# Side-chain changes in a minibinder against cytidine deaminase

The target was cytidine deaminase from Clostridia.

Target sequence: MKGIGDRELLLKAREAARMAYAPYSGFPVGAALLASSGLIFPGCNIENASYGLTVCAERVALFRAVSSGERELVKLALWAPVPCWPCGACLQCLAEFAPGLRIVRQGEKGELQEKGLGELLTAAFSLQCPPGGCI

Starting minibinder sequence: GEYDRETRRNIRELRRLLREVERRGASRDLVERLRFYIEDFRESFEEDFFGPRSMRGIYRYIRRLLRAAL

The two are predicted to dock like this:
Amino acid sequence: MKGIGDRELLLKAREAARMAYAPYSGFPVGAALLASSGLIFPGCNIENASYGLTVCAERVALFRAVSSGERELVKLALWAPVPCWPCGACLQCLAEFAPGLRIVRQGEKGELQEKGLGELLTAAFSLQCPPGGCI
Amino acid sequence: GEYDRETRRNIRELRRLLREVERRGASRDLVERLRFYIEDFRESFEEDFFGPRSMRGIYRYIRRLLRAAL
């Protein structure tokens, strides 16, 4: 039962990736952010020709949730064709609102993986995402 | 159509590269990870899940990973 909820959230992240705007990398990423209200906010990467202006999927999901009035964020699912964790910049943005956030992804062999935001931030300097996801 | 033929060719190329990576003695863990990415790519194609631009981008990324593993 517990894994089914995380799996379903990850499937919603995969659905969000269909809407990615990634003409430069071609690499779609999707996110699904669960608020304590039970509402889920999808996001996808939105690239820009000036790549420093690209917004990652997890930040799009965050901005949708926050701009909709949500302040209690529980869990984020991140989907990419080659699994990644959020980069440090995205982790810092998430930490502003939800330092206790749980982050789930599909592992590199299909298994479900979950980590706390705090433990990822400790390692954030060394984390990298594919070109379509982060800096 | 042309895209479908292109993608089927790309899948065959990725599988060929994986066999070469394996033949050259890559670790079992690395081979299993690369195989998973290729099969996930193929499933996305069969589901018609992503458009051509995304599929080509994913293909190029996986190909780069395979070539780096040779």

Every structure here was predicted, and every statement about binding was inferred from those models without any measurement.

## Helix 2 and the start of helix 3

The first mutant, R33F, was disfavored by the calculation. Arg33, on the binder's helix 2, had rested against the target's Glu108 and Lys109 and formed a salt bridge with Glu108. Phenylalanine lay against target Val82, Pro83 and Glu108 instead. Elsewhere, binder Tyr37 gained a hydrogen bond to the backbone of target Gly107, while binder Asp29 lost its salt bridge to Lys109 and binder Phe36 lost contact with Gln106. The new packing probably did not repay the lost charge pairing along this loop, and the starting design remained the parent sequence.

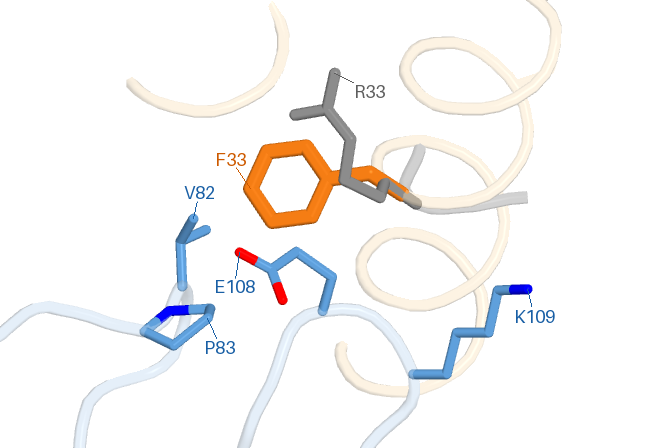
R33F, with the old side chain in gray, the new one in orange, and target Val82, Pro83, Glu108 and Lys109 in blue. Here and below, any dashes link polar atoms that lie close in one sampled model; the text goes by what most predictions agree on, which may be fewer bonds.

D40V, further along helix 2, was expected to give a stronger binder and was carried forward. Aspartate and valine both only grazed the target's Trp79 and Pro81, and binder Ser44 lost a hydrogen bond to target Arg14, so added contacts did not explain the gain. A likely reason was that a carboxylate is costly to shield from water beside nonpolar rings, whereas a small hydrophobic group carries no such penalty.

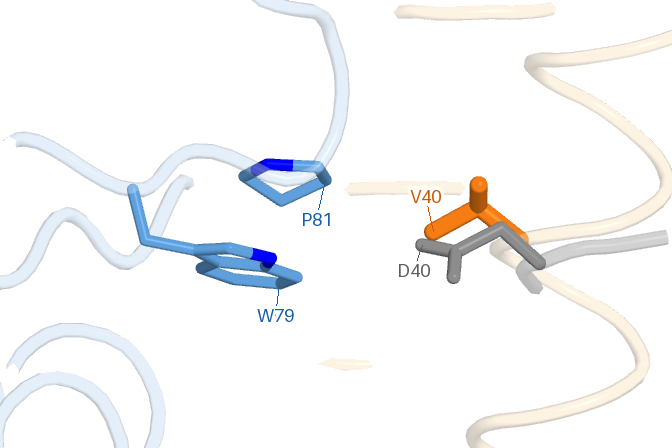
D40V beside the target's Trp79 and Pro81.

The next mutant combined S44L on helix 2 with S54F on helix 3, and the calculation favored it. Ser44 had by then been only marginally in touch with target Arg14, and leucine settled against target Trp79. Ser54 had contacted target Pro28, while phenylalanine kept that contact and extended over Ala20, Ala22 and Gly26. Each change put a larger nonpolar side chain on mostly nonpolar surface, so either or both could have helped. Both entered the parent sequence.

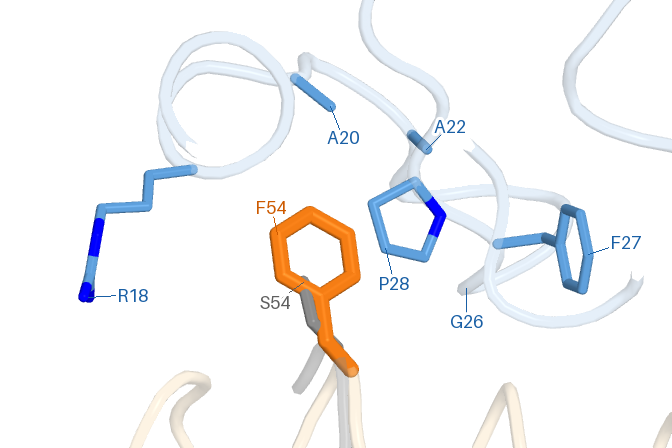
S54F among target Arg18, Ala20, Ala22, Gly26, Phe27 and Pro28.

## The margins of the interface

L30T left predicted binding about where it was. Neither leucine nor threonine at this helix 2 position made a lasting contact with the target, which fitted the indifference to size and polarity. Leu30 stayed.

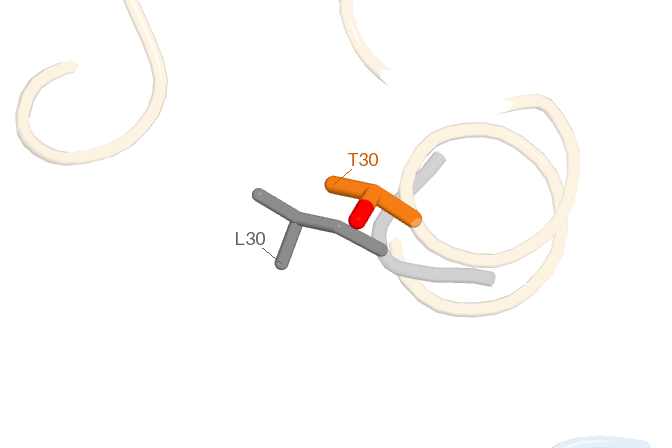
L30T, with no target residue near enough to be drawn.

With L34F on helix 2 and R53E on helix 3, the design was expected to be a stronger binder, and it became the parent sequence. Position 34 had no consistent target contact before or after. Arg53 had just brushed target Pro23, and glutamate gave up even that. The contacts did not explain the result. Altered packing within the binder or a more suitable overall charge were possibilities, but neither change was tested alone.

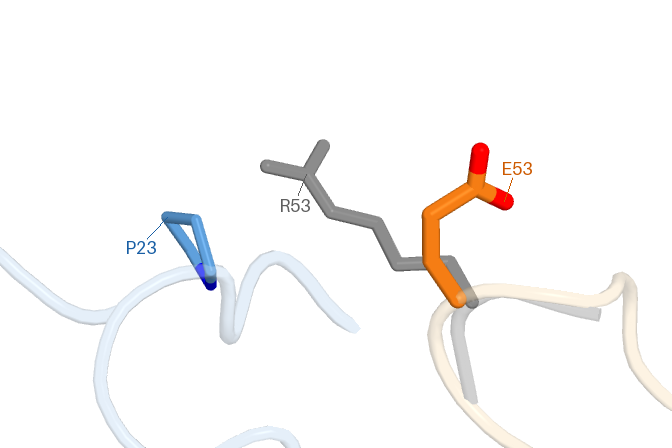
R53E near the target's Pro23.

Pairing E47Q on helix 2 with Y61H on helix 3 made no clear difference to the calculation, and neither was kept. The salt bridge from binder Glu47 to target Arg14 became a hydrogen bond from glutamine. Histidine at 61 lay against target Phe27 and Val82, as tyrosine had. Both replacements retained their partners, which suggested some tolerance, although opposing effects could have cancelled.

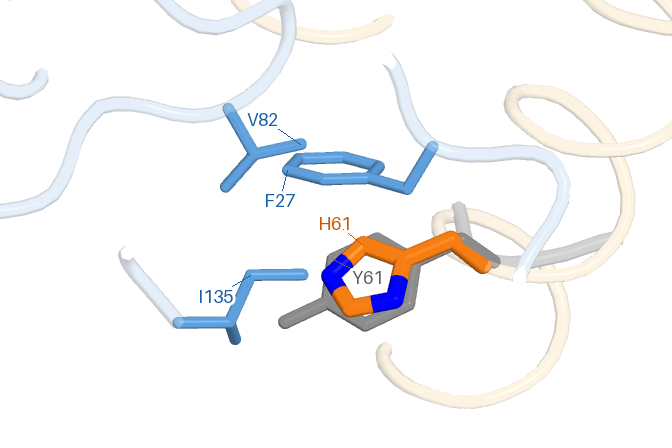
Y61H with target Phe27, Val82 and Ile135.

## The aromatic face of helix 2

F36H also came out about level with the parent sequence. Binder Phe36 had covered the target's Gln106, Glu108, Lys109 and Gly110. Histidine let go of Gln106, kept the others and added a hydrogen bond to the Gly110 backbone. The smaller, more polar ring seemed to trade some packing for a polar interaction at little net cost. Phe36 was retained.

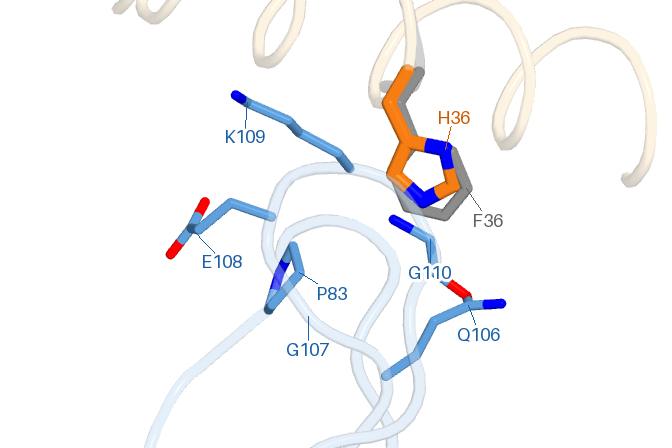
F36H beside target Pro83 and the stretch from Gln106 to Gly110.

The mutant carrying Y37H and G57L was expected to be a much weaker binder and was dropped. Tyr37, on helix 2, had lain against target Val82 and Pro83 while hydrogen bonding to Glu108. Histidine touched Val82 and Glu108 but lost both Pro83 and the hydrogen bond, although binder Arg33 gained a salt bridge to Glu108. On helix 3, Gly57 had hardly reached target Gly26, whereas leucine pressed against it. The shorter ring may have served position 37 poorly, or leucine may have crowded a close approach to the target's backbone.

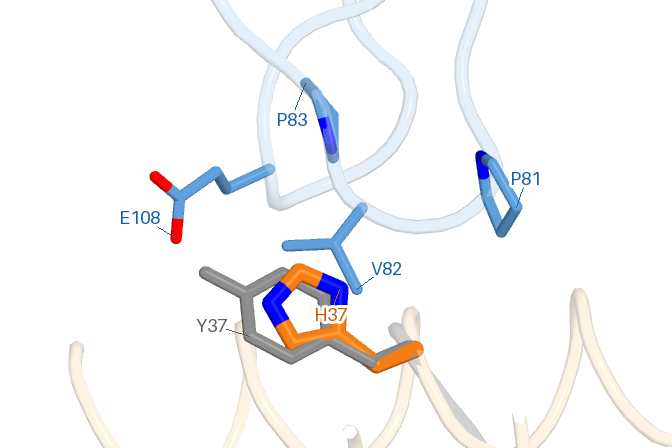
Y37H with the target's Pro81, Val82, Pro83 and Glu108.

F36Y together with L44G was disfavored, leaving the parent sequence as it was. Tyrosine at 36 preserved the packing on target Glu108, Lys109 and Gly110 and now met Gln106 through a hydrogen bond. Glycine at 44 gave up leucine's contact with target Trp79. That loss, along with glycine's tendency to destabilize helices, made L44G the more plausible cause, though the pair could not establish it.

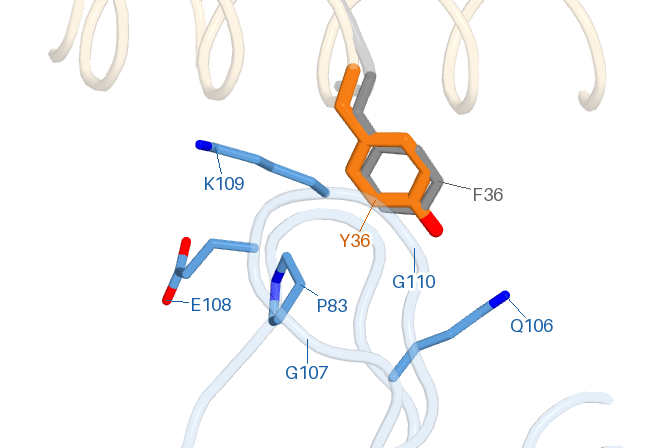
F36Y next to target Pro83, Gln106, Glu108, Lys109 and Gly110.

## The surfaces facing target Arg14 and Pro28

For E47W with F54P, the prediction was a weaker binder, and neither change was adopted. Tryptophan at 47 replaced the salt bridge to target Arg14 with only a glancing contact. Phe54 had spread across target Ala20, Ala22, Gly26 and Pro28, whereas proline scarcely reached Gly26 and Pro28. Proline also lacks the backbone NH used in helical hydrogen bonding, so it may have disturbed helix 3. Either change could have contributed.

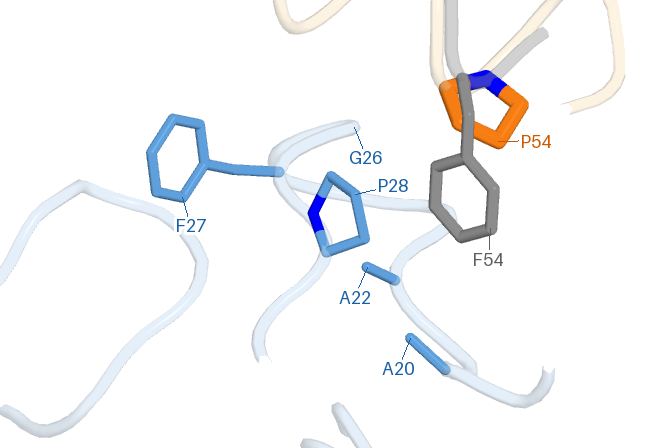
F54P facing target Ala20, Ala22, Gly26, Phe27 and Pro28.

I58H, a single change on helix 3, was strongly disfavored. Isoleucine had spanned the target's Pro28 and Pro81, and histidine held only Pro81. The effect spread to binder Tyr37, Phe54 and Tyr61, which lost contact with target Pro83, Ala20 and Phe27, respectively. A new salt bridge from binder Arg33 to target Glu108 did not compensate. A polar ring apparently fitted poorly between these prolines and unsettled the surrounding packing, so Ile58 stayed.

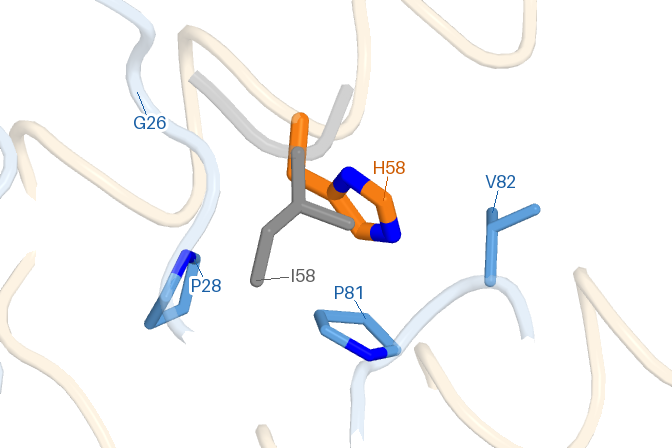
I58H among the target's Gly26, Pro28, Pro81 and Val82.

Combining Y37E and E47H on helix 2 gave a design expected to bind far more weakly, and it was set aside. In the parent sequence, Tyr37 had engaged target Val82, Pro83 and Glu108, and Glu47 had paired with target Arg14. The mutant could not be placed reliably on the target, so its contacts were unknown. On chemical grounds, it may have suffered from exchanging a ring for a negative charge near Glu108, from removing the charge opposite Arg14, or from both.

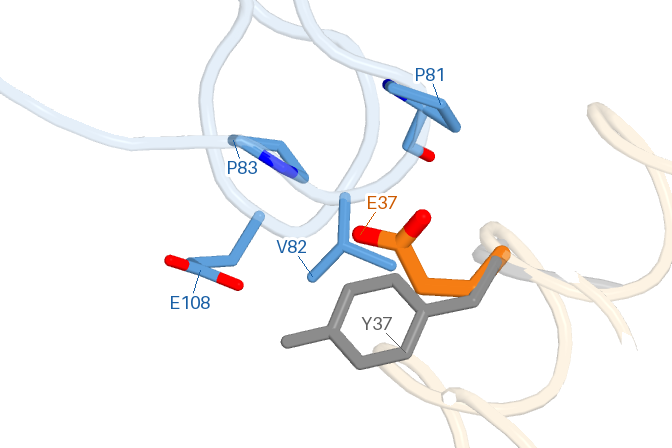
Y37E, with the mutant laid onto the earlier design's pose, beside target Pro81, Val82, Pro83 and Glu108.

## Both helices, around target Pro81 and Glu108

The V40A and E47Q mutant was disfavored by the calculation and was not kept. Alanine at 40 lost valine's light touch on target Trp79 and Pro81, and glutamine again reduced the salt bridge with target Arg14 to a hydrogen bond. Because E47Q had been tolerated alongside Y61H, suspicion fell more on alanine being too small, but neither mutant isolated the effect of glutamine.

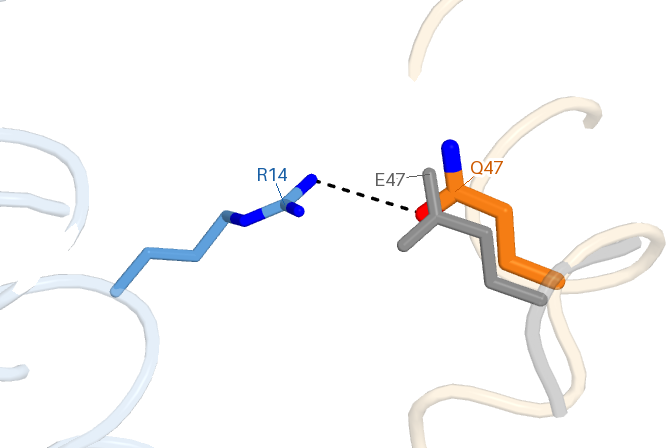
E47Q opposite the target's Arg14.

F36R with I58V was expected to make a far weaker binder, and the parent sequence stood. Arginine at 36 contacted only target Lys109, abandoning Gln106, Glu108 and Gly110 and putting like charges together. Binder Arg33 also lost its contact with Lys109, while binder Tyr37 gained packing on Glu108. Valine at 58 still reached target Pro28 and Pro81. The visible losses pointed toward F36R, although the smaller valine might also have filled its space less well.

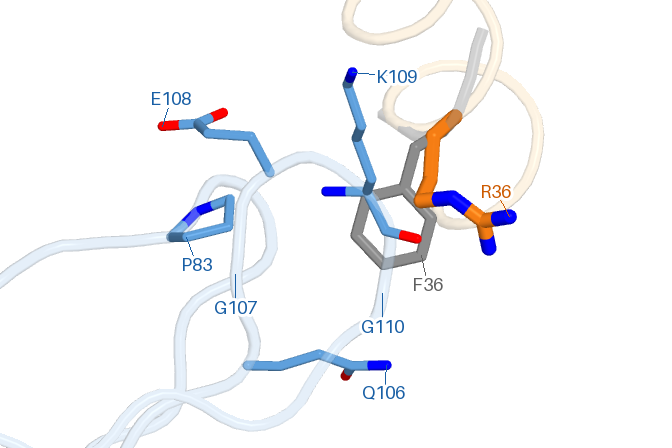
F36R beside target Pro83 and residues Gln106 through Gly110.

V40D plus Y61F was heavily disfavored and was discarded. The contacts offered no explanation: aspartate skimmed target Trp79 and Pro81 as valine had, and phenylalanine kept tyrosine's contacts with target Phe27 and Val82. V40D did, however, reverse a change that had been favored on its own, consistent with a penalty for charge at this spot. Removing the hydroxyl of binder Tyr61 may have added to the cost.

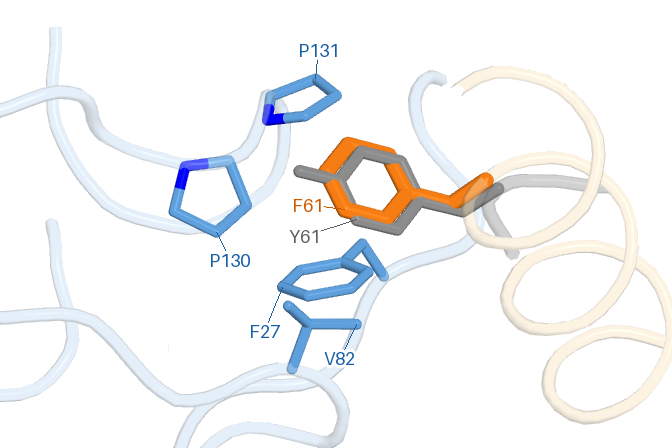
Y61F with target Phe27, Val82, Pro130 and Pro131.

R33A and F36W, about a turn apart on helix 2, together yielded a weaker predicted binder and were not carried forward. Alanine at 33 kept contact with target Glu108 but no longer reached Lys109. Tryptophan at 36 covered target Glu108, Lys109 and Gly110 yet lost Gln106 despite its size, and binder Tyr37 picked up packing on Glu108. Poorer coverage of this part of the target was a reasonable explanation, with the share of each change unresolved.

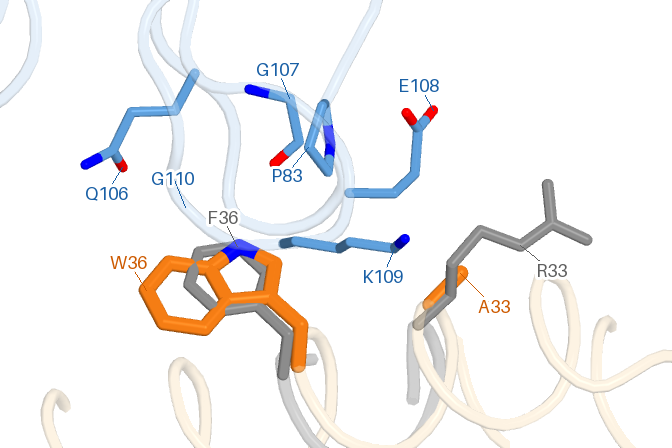
F36W and R33A near the target's Pro83 and its segment from Gln106 to Gly110.

The mutant with V40F and Y61F was expected to be a much weaker binder and was rejected. Phenylalanine at 40 made fuller contact with target Trp79 and Pro81 than valine had and also reached Gln106, while Phe61 stayed against target Phe27 and Val82. Binder Tyr37 gained packing on Glu108, but binder Arg33, Phe50 and Phe54 lost target Lys109, Arg18 and Ala22, respectively. The bulky ring at 40 may have wedged the surfaces apart. Y61F appeared only in strongly disfavored pairs, however, so it could not be assumed harmless.

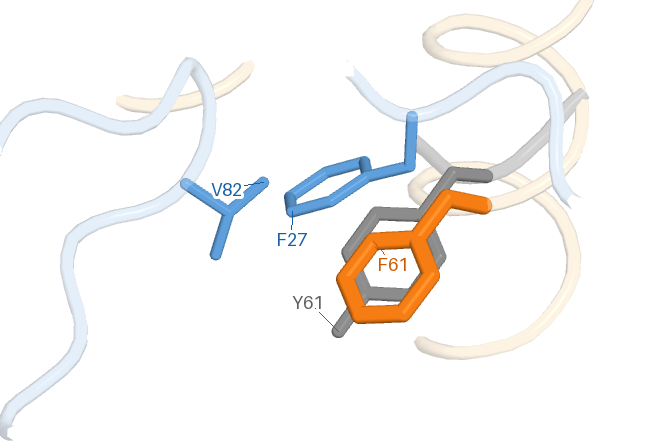
Y61F against the target's Phe27 and Val82.

## The whole interface

The best design overall carried L34F, D40V, S44L, R53E and S54F. It was expected to be a far stronger binder than the starting sequence, and its interface was predicted with confidence.

Final sequence: GEYDRETRRNIRELRRLLREVERRGASRDLVERFRFYIEVFRELFEEDFFGPEFMRGIYRYIRRLLRAAL

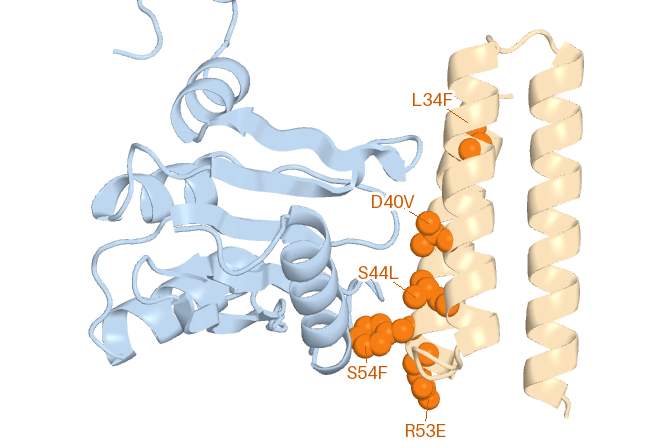
The final complex, with the target in pale blue, the binder in pale orange and the side chains that differ from the start as orange spheres.

The predictions favored a binder with a closely fitted hydrophobic center. Its Ile58 spanned target Pro28 and Pro81, Phe54 covered the target loop around Ala22 and Gly26, and Leu44 met target Trp79. Binder Phe49 and Phe50, which were never varied, extended this surface onto the target helix around Arg18. Position 40 did best with valine, suggesting a need for a modest nonpolar side chain.

Around that center, the favored design placed rings and complementary charges. Binder position 36 accepted phenylalanine or histidine against target Glu108 through Gly110, Tyr37 combined packing on target Val82 and Pro83 with a hydrogen bond to Glu108, and a ring at 61 covered target Phe27 and Val82. The binder's Asp29 and Glu32 paired with target Lys109, and its Glu47 with target Arg14, where glutamine might also serve.

The clearest things to avoid, judging from single changes, were histidine at 58, phenylalanine in place of Arg33 and aspartate at 40. With less certainty, because the changes came in pairs, the calculation also argued against replacing Tyr37, placing arginine at 36, shrinking or greatly enlarging Val40, adding bulk at Gly57, and putting glycine at 44 or proline at 54.